# Nanobody Mutants against an Actinomycetota Carboxylesterase

The target is a carboxylesterase from Actinomycetota, possibly one domain of it, and the binder is a nanobody.

Target sequence: MARVLCLHGLGGTGATMQPLADALSAIGHDVGAPSLPGHGSQPEDLIGIAWDDWLDSTHSFEPDVVVGQSMGAMLGLAMAAERRCRAAVAINPVATDPDAVEALEWRLSRGHEWLELGPSTVDEVAYARLPLAAVLAMHRGIATVVLTDVRVPVLIVTSANDEVVDPAGSAAVAAALGASVQRVTLHLGGHVATLDADRDTLIAAVIEFVADQV

Starting nanobody, the first parent sequence: QVQLVESGGGSVQAGGSLRLSCAASGNVFYTLVMGWFRQAPGKEREGVAALRLSKDTAYYADSVKGRFTVSLDNAKNTVYLQMNSLKPEDTALYYCAASSKRLDSGYLVPENYKYWGQGTQVTVSA

Predicted structure:
């Protein structure tokens, strides 16, 4: 069986990944689903946190497979590029976006500090607002991920109805990877796929992919 | 998603002035460009003015240069179109539009904008 690390997105917690982590544990995998630095407390704790803090927090794990969602997907691909896992699953990954960096830098220079999040369509324990600096830190960090250095199998799972991250970004990520990529598209739910209408389809796809890596 | 609401339209005599406002709400922190467009009856929608927010750079159609000024309210996500020396040919439905992409060219091209307001009518009588 495999060691699996599950990584949530910006503003979430380990609980966001828990249904997936539980399903993998139930079939005998050794699964971790930590809360990343600055998460699982209050949104102000993200202020001053940078990409390297999130990425460095993963060094206490020696996974075979990393399963990440959103920002966590890109952290997982960064780990794969550093040869710190044998396979990766990227759920609703965030493509490199220089326009987002320009916009966020400008908004911060104008004194805007917070992104207020809209109502959730899923039951997620997550921050109701994010520091714009943390969103910028995520985008800057994503721009440093050398996707051509990812030489391990990757599964990309994309929610066609994702209202937070452009689903077209998954194709951009897939095209930049240095290894063959499997793609699965989810048709019912949104961005937080681990807690949404396609949860069972997502879980089944991840279980099958991980089984092929053992 | 970005919502855009225009206001400030109305009727005015030729030579007069109007100030249009476009309030942006929703997921506005990714917006890089805001533009003003207009459509007269039986004509295609055309670009009037645009502002690249991060660079404080304005673009104008030749037909409005020197008469119209686009600006941003620093305290709000609101873009203005100050229209001076109005002419009957300025009569149109005026739309606000926004893009989250830098526009390498075509700041006045409607197809480059993803988000649109409902429009506000401007009528200039002779």
């Amino acid at each position: 069986m495999a060691r699996v690390l599950c990584l949530h997105g910006l503003g979430g917690t380990g609980a966001t990944m828990q249904p997936l982590a539980d399903a993998l544990s139930a079939i005998g995998h050794d699964v971790g689903a930590p809360s990343l630095p600055g998460h699982g407390s209050q949104p102000e704790d993200l202020i001053g946190i940078a990409w390297d803090d999130w990425l460095d927090s993963t060094h206490s794990f020696e996974p075979d497979v990393v399963v990440g969602q959103s920002m966590g997907a890109m952290l997982g691909l960064a780990m794969a590029a550093e040869r710190r896992c044998r396979a990766a699953v990227a759920i609703n990954p965030v493509a490199t976006d220089p326009d987002a960096v320009e916009a966020l830098e400008w908004r911060l220079s104008r004194g805007h500090e917070w992104l207020e999040l809209g109502p959730s369509t899923v039951d997620e324990v997550a921050y109701a607002r994010l520091p714009l600096a943390a969103v910028l830190a995520m985008h800057r960090g994503i721009a440093t991920v050398v996707l051509t250095d990812v030489r391990v199998p990757v599964l990309i799972v994309t929610s066609a109805n994702d209202e937070v991250v452009d689903p077209a970004g998954s194709a951009a990520v897939a095209a930049a990877l240095g290894a063959s990529v499997q793609r699965v598209t989810l048709h019912l739910g949104g961005h937080v796929a681990t807690l949404d209408a396609d949860r069972d389809t997502l879980i089944a796809a991840v279980i099958e992919f991980v089984a092929d890596q053992v | 998603q970005v919502q855009l609401v225009e206001s400030g339209g109305g009727s005015v005599q030729a030579g007069g002035s109007l100030r249009l406002s476009c309030a942006a709400s929703g997921n506005v922190f990714y917006t890089l460009v805001m533009g003003w467009f207009r459509q007269a009856p039986g004509k295609e929608r055309e670009g009037v003015a645009a502002l690249r927010l991060s660079k404080d750079t304005a673009y104008y159609a030749d037909s409005v240069k020197g008469r119209f000024t686009v600006s941003l309210d620093n305290a709000k996500n609101t873009v203005y179109l100050q229209m001076n020396s109005l002419k009957p040919e300025d009569t149109a439905l005026y739309y606000c539009a926004a893009s989250s992409k830098r526009l390498d060219s075509g700041y006045l091209v409607p197809e480059n904008y993803k988000y649109w307001g409902q429009g506000t009518q401007v009528t200039v009588s002779a």

Structures and binding changes alike are computed, by a model that scores predicted interfaces; nothing here is measured. Residues are numbered sequentially along each chain, not by an antibody scheme.

## N27I/F29W/S54D

The first mutant changes two CDR1 residues and one in CDR2. In the parent sequence, Asn27 only grazes the target's Leu115, Phe29 packs against Arg107, Leu115 and Leu132, and Ser54 hydrogen-bonds to Glu102 while touching Trp106. The mutant is predicted to bind far more weakly, and the model finds no dependable placement for the new side chains. One possible reason is that Asp54 sets a negative charge beside the target's Glu102.

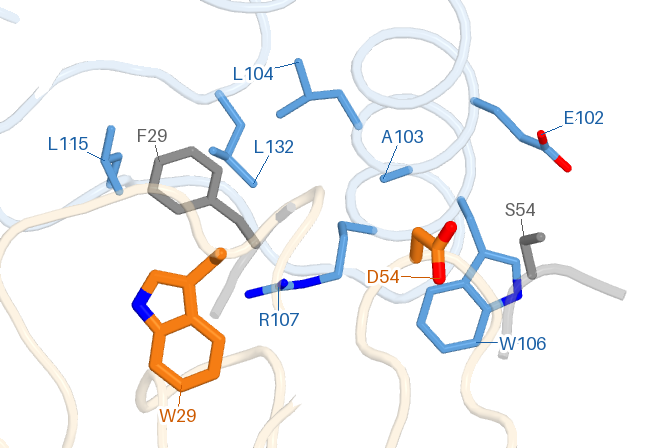
Close-up of F29W and S54D (old side chains gray, new ones orange) near the target's Glu102, Trp106, Arg107 and Leu115 (blue). The close-ups each come from a single predicted structure, whose polar contacts are dashed; a bond that most other predictions lack is treated as absent in the text.

## V28W/T31L

Both swaps are in CDR1, where Val28 and Thr31 each hold the target's Arg107 through a backbone hydrogen bond. The modelled interface improves, and this mutant becomes the parent sequence. Both backbone bonds survive, Trp28 now also packs on Arg107 and His112, and the binder's Asn74 gains a hydrogen bond to His112. The larger aromatic surface of Trp28 probably helps, though Leu31 arrives with it.

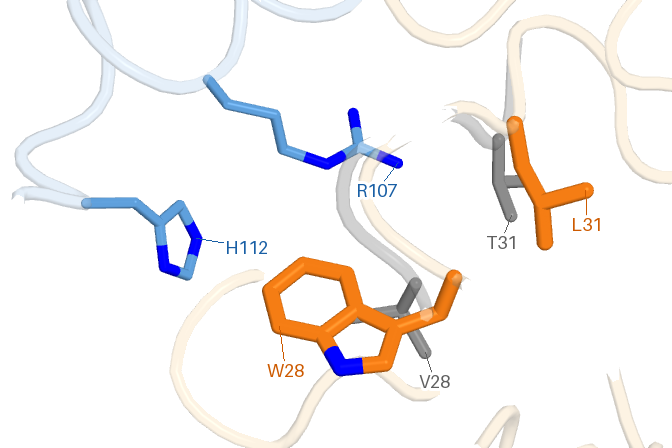
Close-up of V28W and T31L with the target's Arg107 and His112.

## L53F/R102K

Leu53 in CDR2 packs on the target's Trp106. Arg102 in CDR3 forms salt bridges with Asp99 and Glu102 and hydrogen-bonds to the backbone of Pro98. Predicted affinity increases, and both swaps are carried forward. Phe53 reaches Arg107 as well as Trp106, while Lys102 keeps both salt bridges. Since lysine preserves the positive charge, the broader Phe53 may supply the gain, but the swaps are not separated.

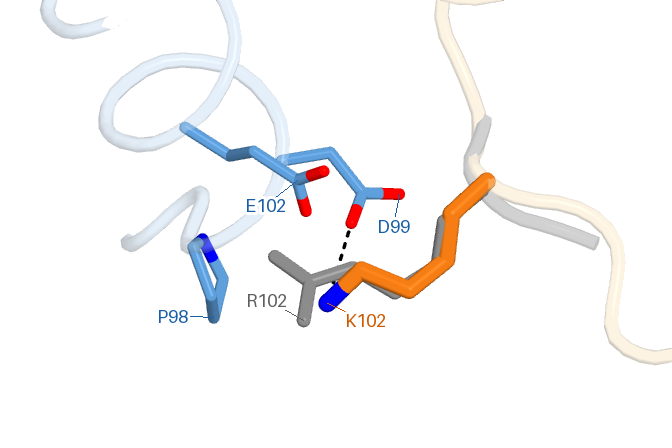
Close-up of R102K with the target's Pro98, Asp99 and Glu102.

## L32R/R52N

Leu32 in CDR1 packs on the target's Asp99, Glu102 and Ala103, and Arg52 in CDR2 forms a salt bridge with Glu102. The pair is predicted to be severely damaging. Arg32 takes up a salt bridge with Glu102, but Asn52 has no steady contact, and the neighboring Tyr30 loses its hold on Leu104 and His139. The new charge seems not to make up for the lost nonpolar side chain and the disturbed Tyr30.

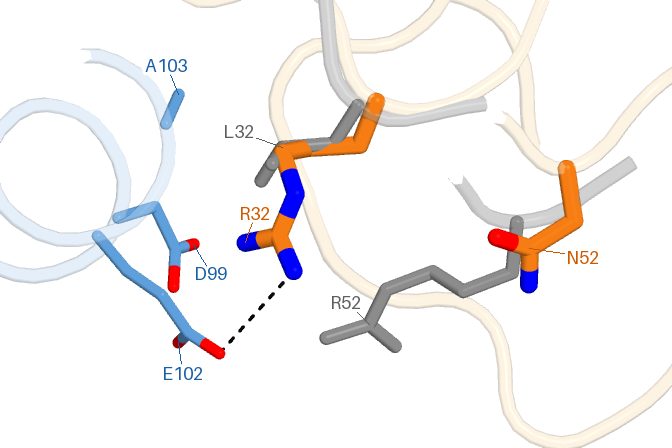
Close-up of L32R and R52N with the target's Asp99, Glu102 and Ala103.

## Y30S/F53I

Tyr30 in CDR1 packs on the target's Ala100, Leu104 and His139 and hydrogen-bonds to His139; Phe53 packs on Trp106 and Arg107. The mutant is predicted to bind much worse. Ser30 does no more than brush Ala103, whereas Ile53 still covers Trp106. Serine is probably too small to replace the tyrosine ring.

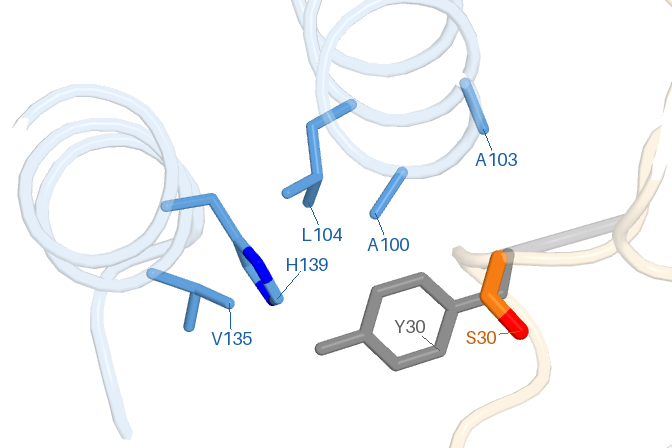
Close-up of Y30S with the target's Ala100, Ala103, Leu104, Val135 and His139.

## N27D/F53N

Asn27 sits loosely near the target's Glu163 and Val164, while Phe53 again covers Trp106 and Arg107. The modelled interface deteriorates sharply. Asp27 is as loosely placed as before, and Asn53 keeps Trp106 but loses Arg107. A small polar side chain is likely a poorer partner for Trp106 than an aromatic one, though Asp27 may contribute by adding negative charge near Glu163.

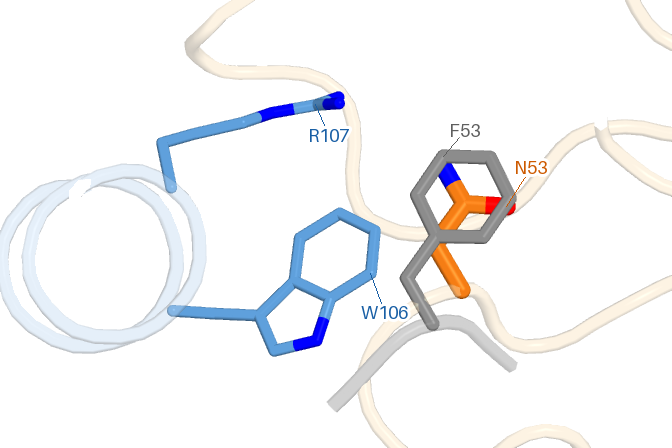
Close-up of F53N with the target's Trp106 and Arg107.

## F29R/Y30F/K102R

Here Phe29 packs on the target's Leu104, Leu115 and Leu132, Tyr30 holds Ala100, Leu104 and His139, and Lys102 bridges Asp99 and Glu102. Predicted affinity is essentially unchanged, so the parent sequence stays. Arg29 still packs on Leu115 and Leu132, Arg102 keeps both salt bridges, and Phe30 loses His139 but stays against Ala100 and Leu104. Retaining the aromatic ring at position 30 may be why the missing hydroxyl is tolerated.

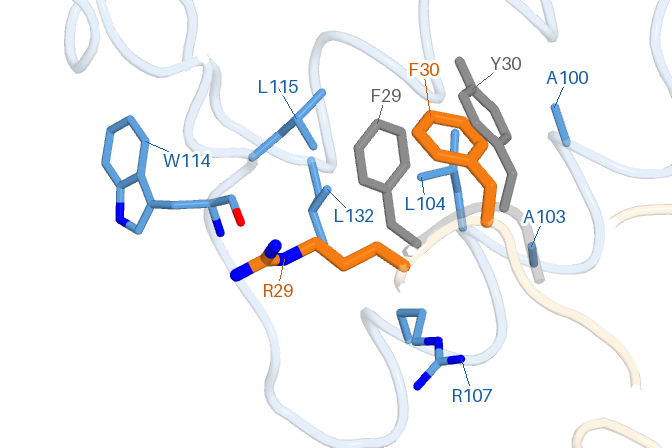
Close-up of F29R and Y30F with the target's Ala100, Leu104, Arg107, Trp114, Leu115 and Leu132.

## W28N/F29S/K102N

This mutant shrinks three contact residues: Trp28 on the target's Arg107 and His112, Phe29 on its leucines, and Lys102 at Asp99 and Glu102. It is predicted to bind about as well as the parent sequence, which is kept. Asn28 and Asn102 retain only their backbone hydrogen bonds, to Arg107 and Asp99, and Ser29 makes only loose contact. The contacts do not explain why so much can be lost at so little cost.

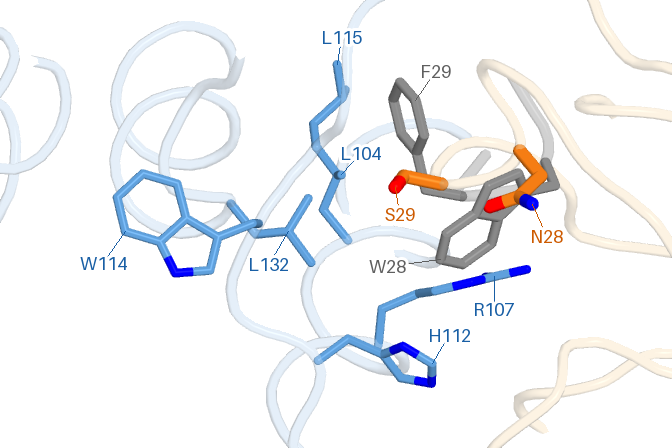
Close-up of W28N and F29S with the target's Leu104, Arg107, His112, Leu115 and Leu132.

## L31F/S100R

Leu31 offers the target's Arg107 a backbone hydrogen bond, and Ser100 in CDR3 lies loosely near Asp99. The mutant is predicted to bind more weakly. Phe31 keeps the backbone bond, and Arg100 hovers near Asp97, Asp99 and Val164 without a firm contact. Nothing in these contacts accounts for the loss.

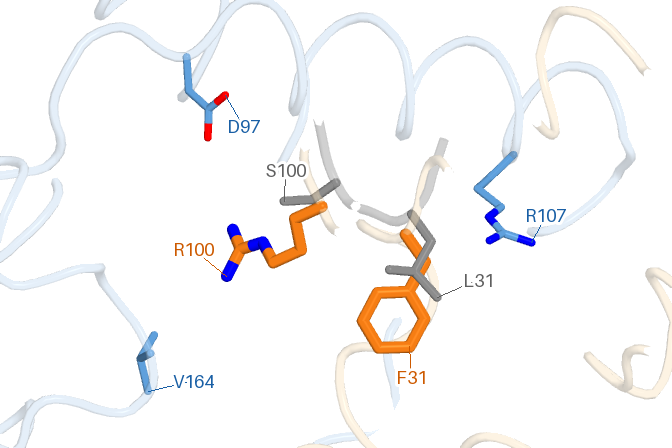
Close-up of L31F and S100R with the target's Asp97, Arg107 and Val164.

## W28Q/Y30Q

Two CDR1 aromatics become glutamine: Trp28, packed on the target's Arg107 and His112, and Tyr30, packed on Ala100, Leu104 and His139. The swaps are predicted to be highly damaging together, and neither glutamine is placed with confidence. Because Asn28 was tolerated in an earlier mutant, the loss of the ring at position 30 is the likelier cause.

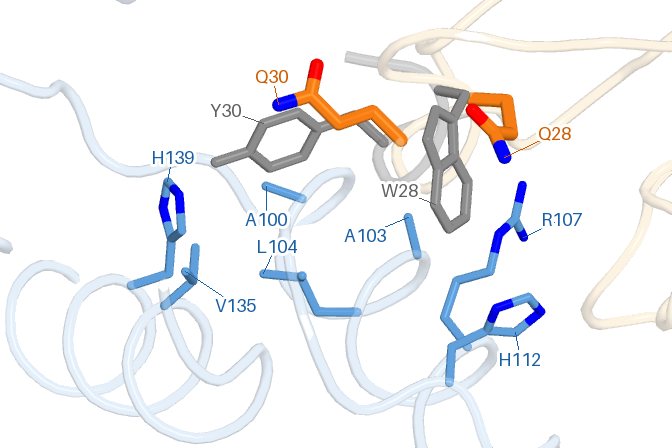
Close-up of W28Q and Y30Q with the target's Ala100, Leu104, Arg107, His112 and His139.

## F29E/F53I/S100T

Phe29 packs on the target's Leu104, Leu115 and Leu132, Phe53 on Trp106 and Arg107, and Ser100 merely approaches Asp99. This mutant is predicted to bind more tightly and becomes the parent sequence. Glu29 hydrogen-bonds to His112 and packs on it and Leu132; Ile53 keeps Trp106, and Thr100 remains loose. The new polar pairing with His112 may help, but the three swaps are not tested apart.

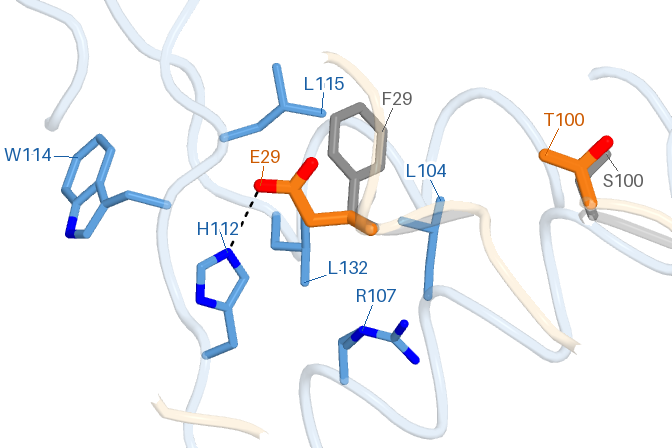
Close-up of F29E and S100T with the target's Leu104, Arg107, His112, Leu115 and Leu132.

## E29F/I53L

Two of those positions change again: Glu29, bonded to the target's His112, and Ile53, packed on Trp106. The modelled interface deteriorates. Phe29 returns to Leu104, Leu115 and Leu132, and Leu53 still covers Trp106. Giving up the polar contact between Glu29 and His112 is a plausible cause, although Asn74 now hydrogen-bonds to that histidine.

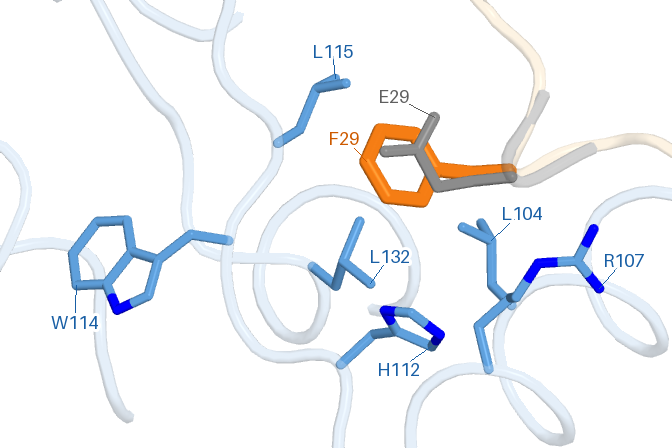
Close-up of E29F with the target's Leu104, His112, Leu115 and Leu132.

## Y30K/L31G/S54N

Tyr30 packs on the target's Ala100, Leu104 and His139, Leu31 gives Arg107 a backbone hydrogen bond, and Ser54 hydrogen-bonds to Glu102. Predicted affinity decreases drastically, with no reliable position for any of the new residues. Lysine lacks the aromatic ring of Tyr30, which probably matters, but the flexible Gly31 and the larger Asn54 cannot be excluded.

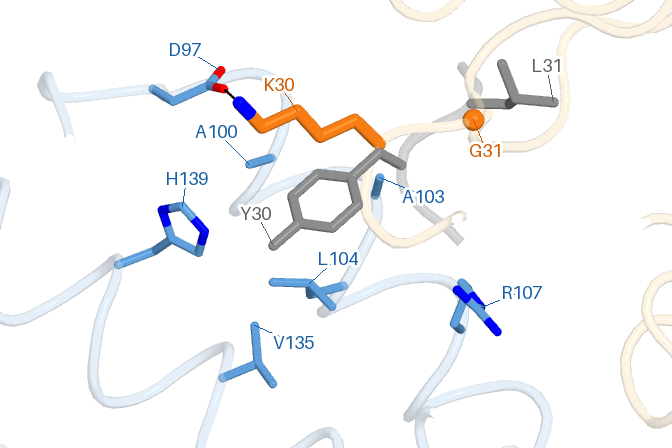
Close-up of Y30K and L31G with the target's Ala100, Leu104, Arg107 and His139.

## E29F/I53L/K102R

The E29F/I53L pair returns with a third swap at Lys102, which forms a salt bridge with the target's Asp99. This mutant, too, is predicted to bind worse than the parent sequence. Arg102 bridges both Asp99 and Glu102, yet Phe29 gives up His112, and the binder's Lys101 loses its salt bridge with Asp97. Extra charge pairing at position 102 evidently does not rescue the prediction.

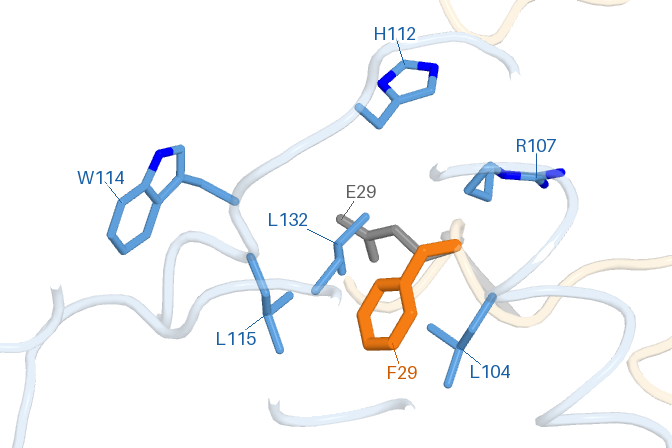
Close-up of E29F with the target's Arg107, His112, Leu115 and Leu132.

## E29T/I53L

Glu29, on the target's His112 and Leu132, becomes threonine, and Ile53, on Trp106, becomes leucine. The pair is predicted to be damaging. Thr29 packs on Arg107 and Leu132 but not His112, and Tyr30 loses its packing on His139. The shorter, uncharged side chain may simply offer less here, though Leu53 is again present.

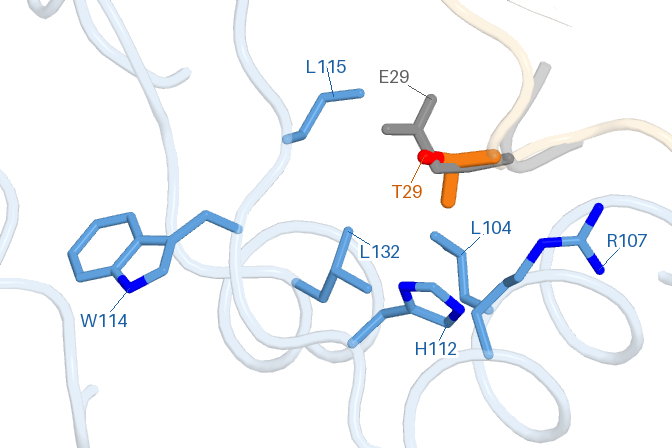
Close-up of E29T with the target's Arg107, His112 and Leu132.

## L31V/K102D

Leu31 contributes its backbone bond to the target's Arg107, and Lys102 a backbone bond and a salt bridge to Asp99. The swaps are predicted to be tolerated, with no clear change, and the parent sequence stands. Both backbone bonds persist, but the salt bridge goes, as does Glu29's contact with His112. The contacts do not explain this tolerance, least of all for an aspartate facing Asp99.

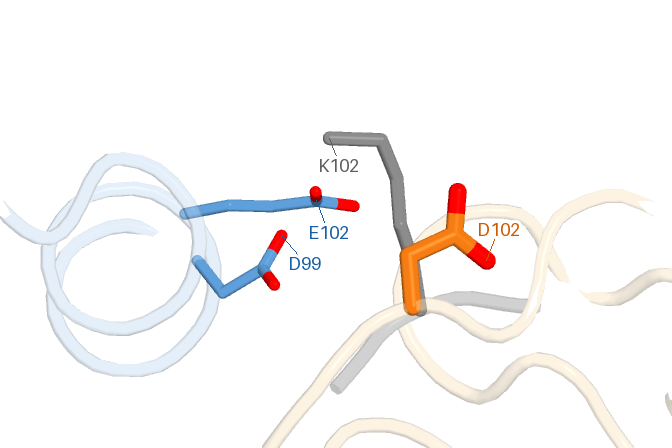
Close-up of K102D with the target's Asp99 and Glu102.

## R52D/K102S

Arg52 forms a salt bridge with the target's Glu102, and Lys102 one with Asp99. Predicted affinity barely moves, and neither swap is carried forward. Asp52 has no steady contact, while Ser102 keeps the backbone bond and adds a side-chain hydrogen bond to Asp99. That polar contact may partly offset the lost charge pairing.

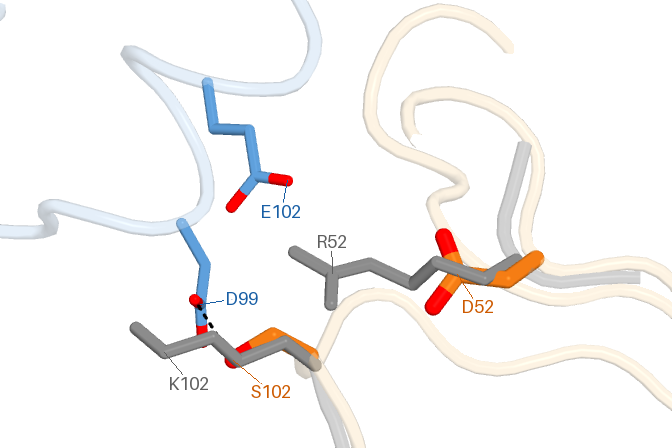
Close-up of R52D and K102S with the target's Asp99 and Glu102.

## K55R/K101N/K102W

Lys55 in CDR2 lies loosely near the target's Glu102, Lys101 forms a salt bridge with Asp97, and Lys102 one with Asp99. The mutant is predicted to bind more weakly. Arg55 gains a salt bridge with Glu102 as Arg52 loses its own, Asn101 has no firm contact, and Trp102 keeps only the backbone bond to Asp99. Losing two positive charges near acidic residues may contribute.

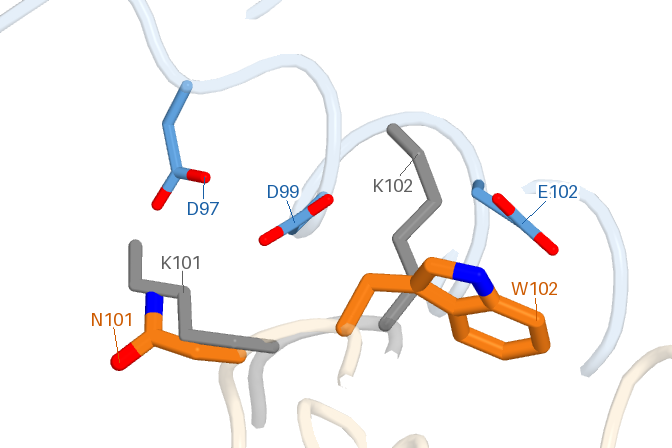
Close-up of K101N and K102W with the target's Asp97, Asp99 and Glu102.

## The Final Sequence

The best design is the parent sequence left by F29E/F53I/S100T. It differs from the start by V28W, F29E, T31L, L53I, S100T and R102K, and is predicted to bind far more tightly.

Final nanobody: QVQLVESGGGSVQAGGSLRLSCAASGNWEYLLVMGWFRQAPGKEREGVAALRISKDTAYYADSVKGRFTVSLDNAKNTVYLQMNSLKPEDTALYYCAASTKKLDSGYLVPENYKYWGQGTQVTVSA

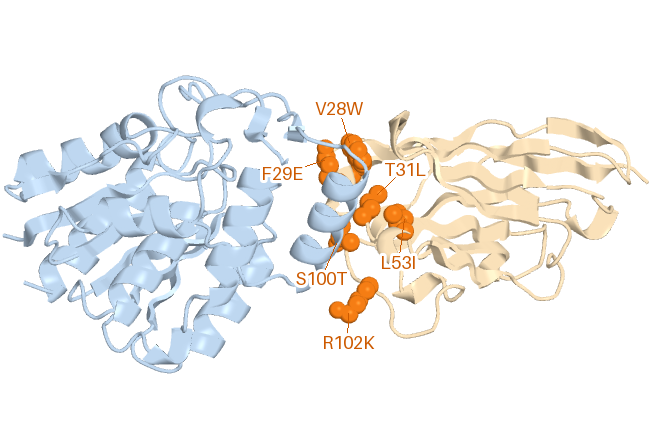
The whole final complex, with the target pale blue, the binder pale orange and the side chains that differ from the start shown as orange spheres.

## What This Target Wants from a Binder

The predictions favor an aromatic ring at position 30, set against the target's Ala100 and Leu104. Serine, glutamine and lysine each appear in a severely weakened mutant, while phenylalanine is tolerated, always alongside other swaps. Leu32 is best left nonpolar: its one replacement, arginine, fails badly, though together with R52N.

Position 53 needs a nonpolar side chain over Trp106. Isoleucine is in the best design, and asparagine appears in a far weaker mutant. Leucine accompanies several losses, but always with Glu29 replaced. At position 29, glutamate near His112 is favored in the final setting, though its benefit is never isolated from changes at position 53.

Trp28 and Leu31 enter together in an improvement, yet Asn28 and Val31 are tolerated in other combinations. Their steadiest contribution is the backbone hydrogen bonding to Arg107.

Around Asp97, Asp99 and Glu102, positive side chains at 52, 101 and 102 are a sensible default, but not a strict demand, since Asp52, Ser102 and even Asp102 leave the prediction nearly unchanged. Ser54 is best kept small: aspartate and asparagine both occur in mutants that lose their predicted placement, although neither was tried alone.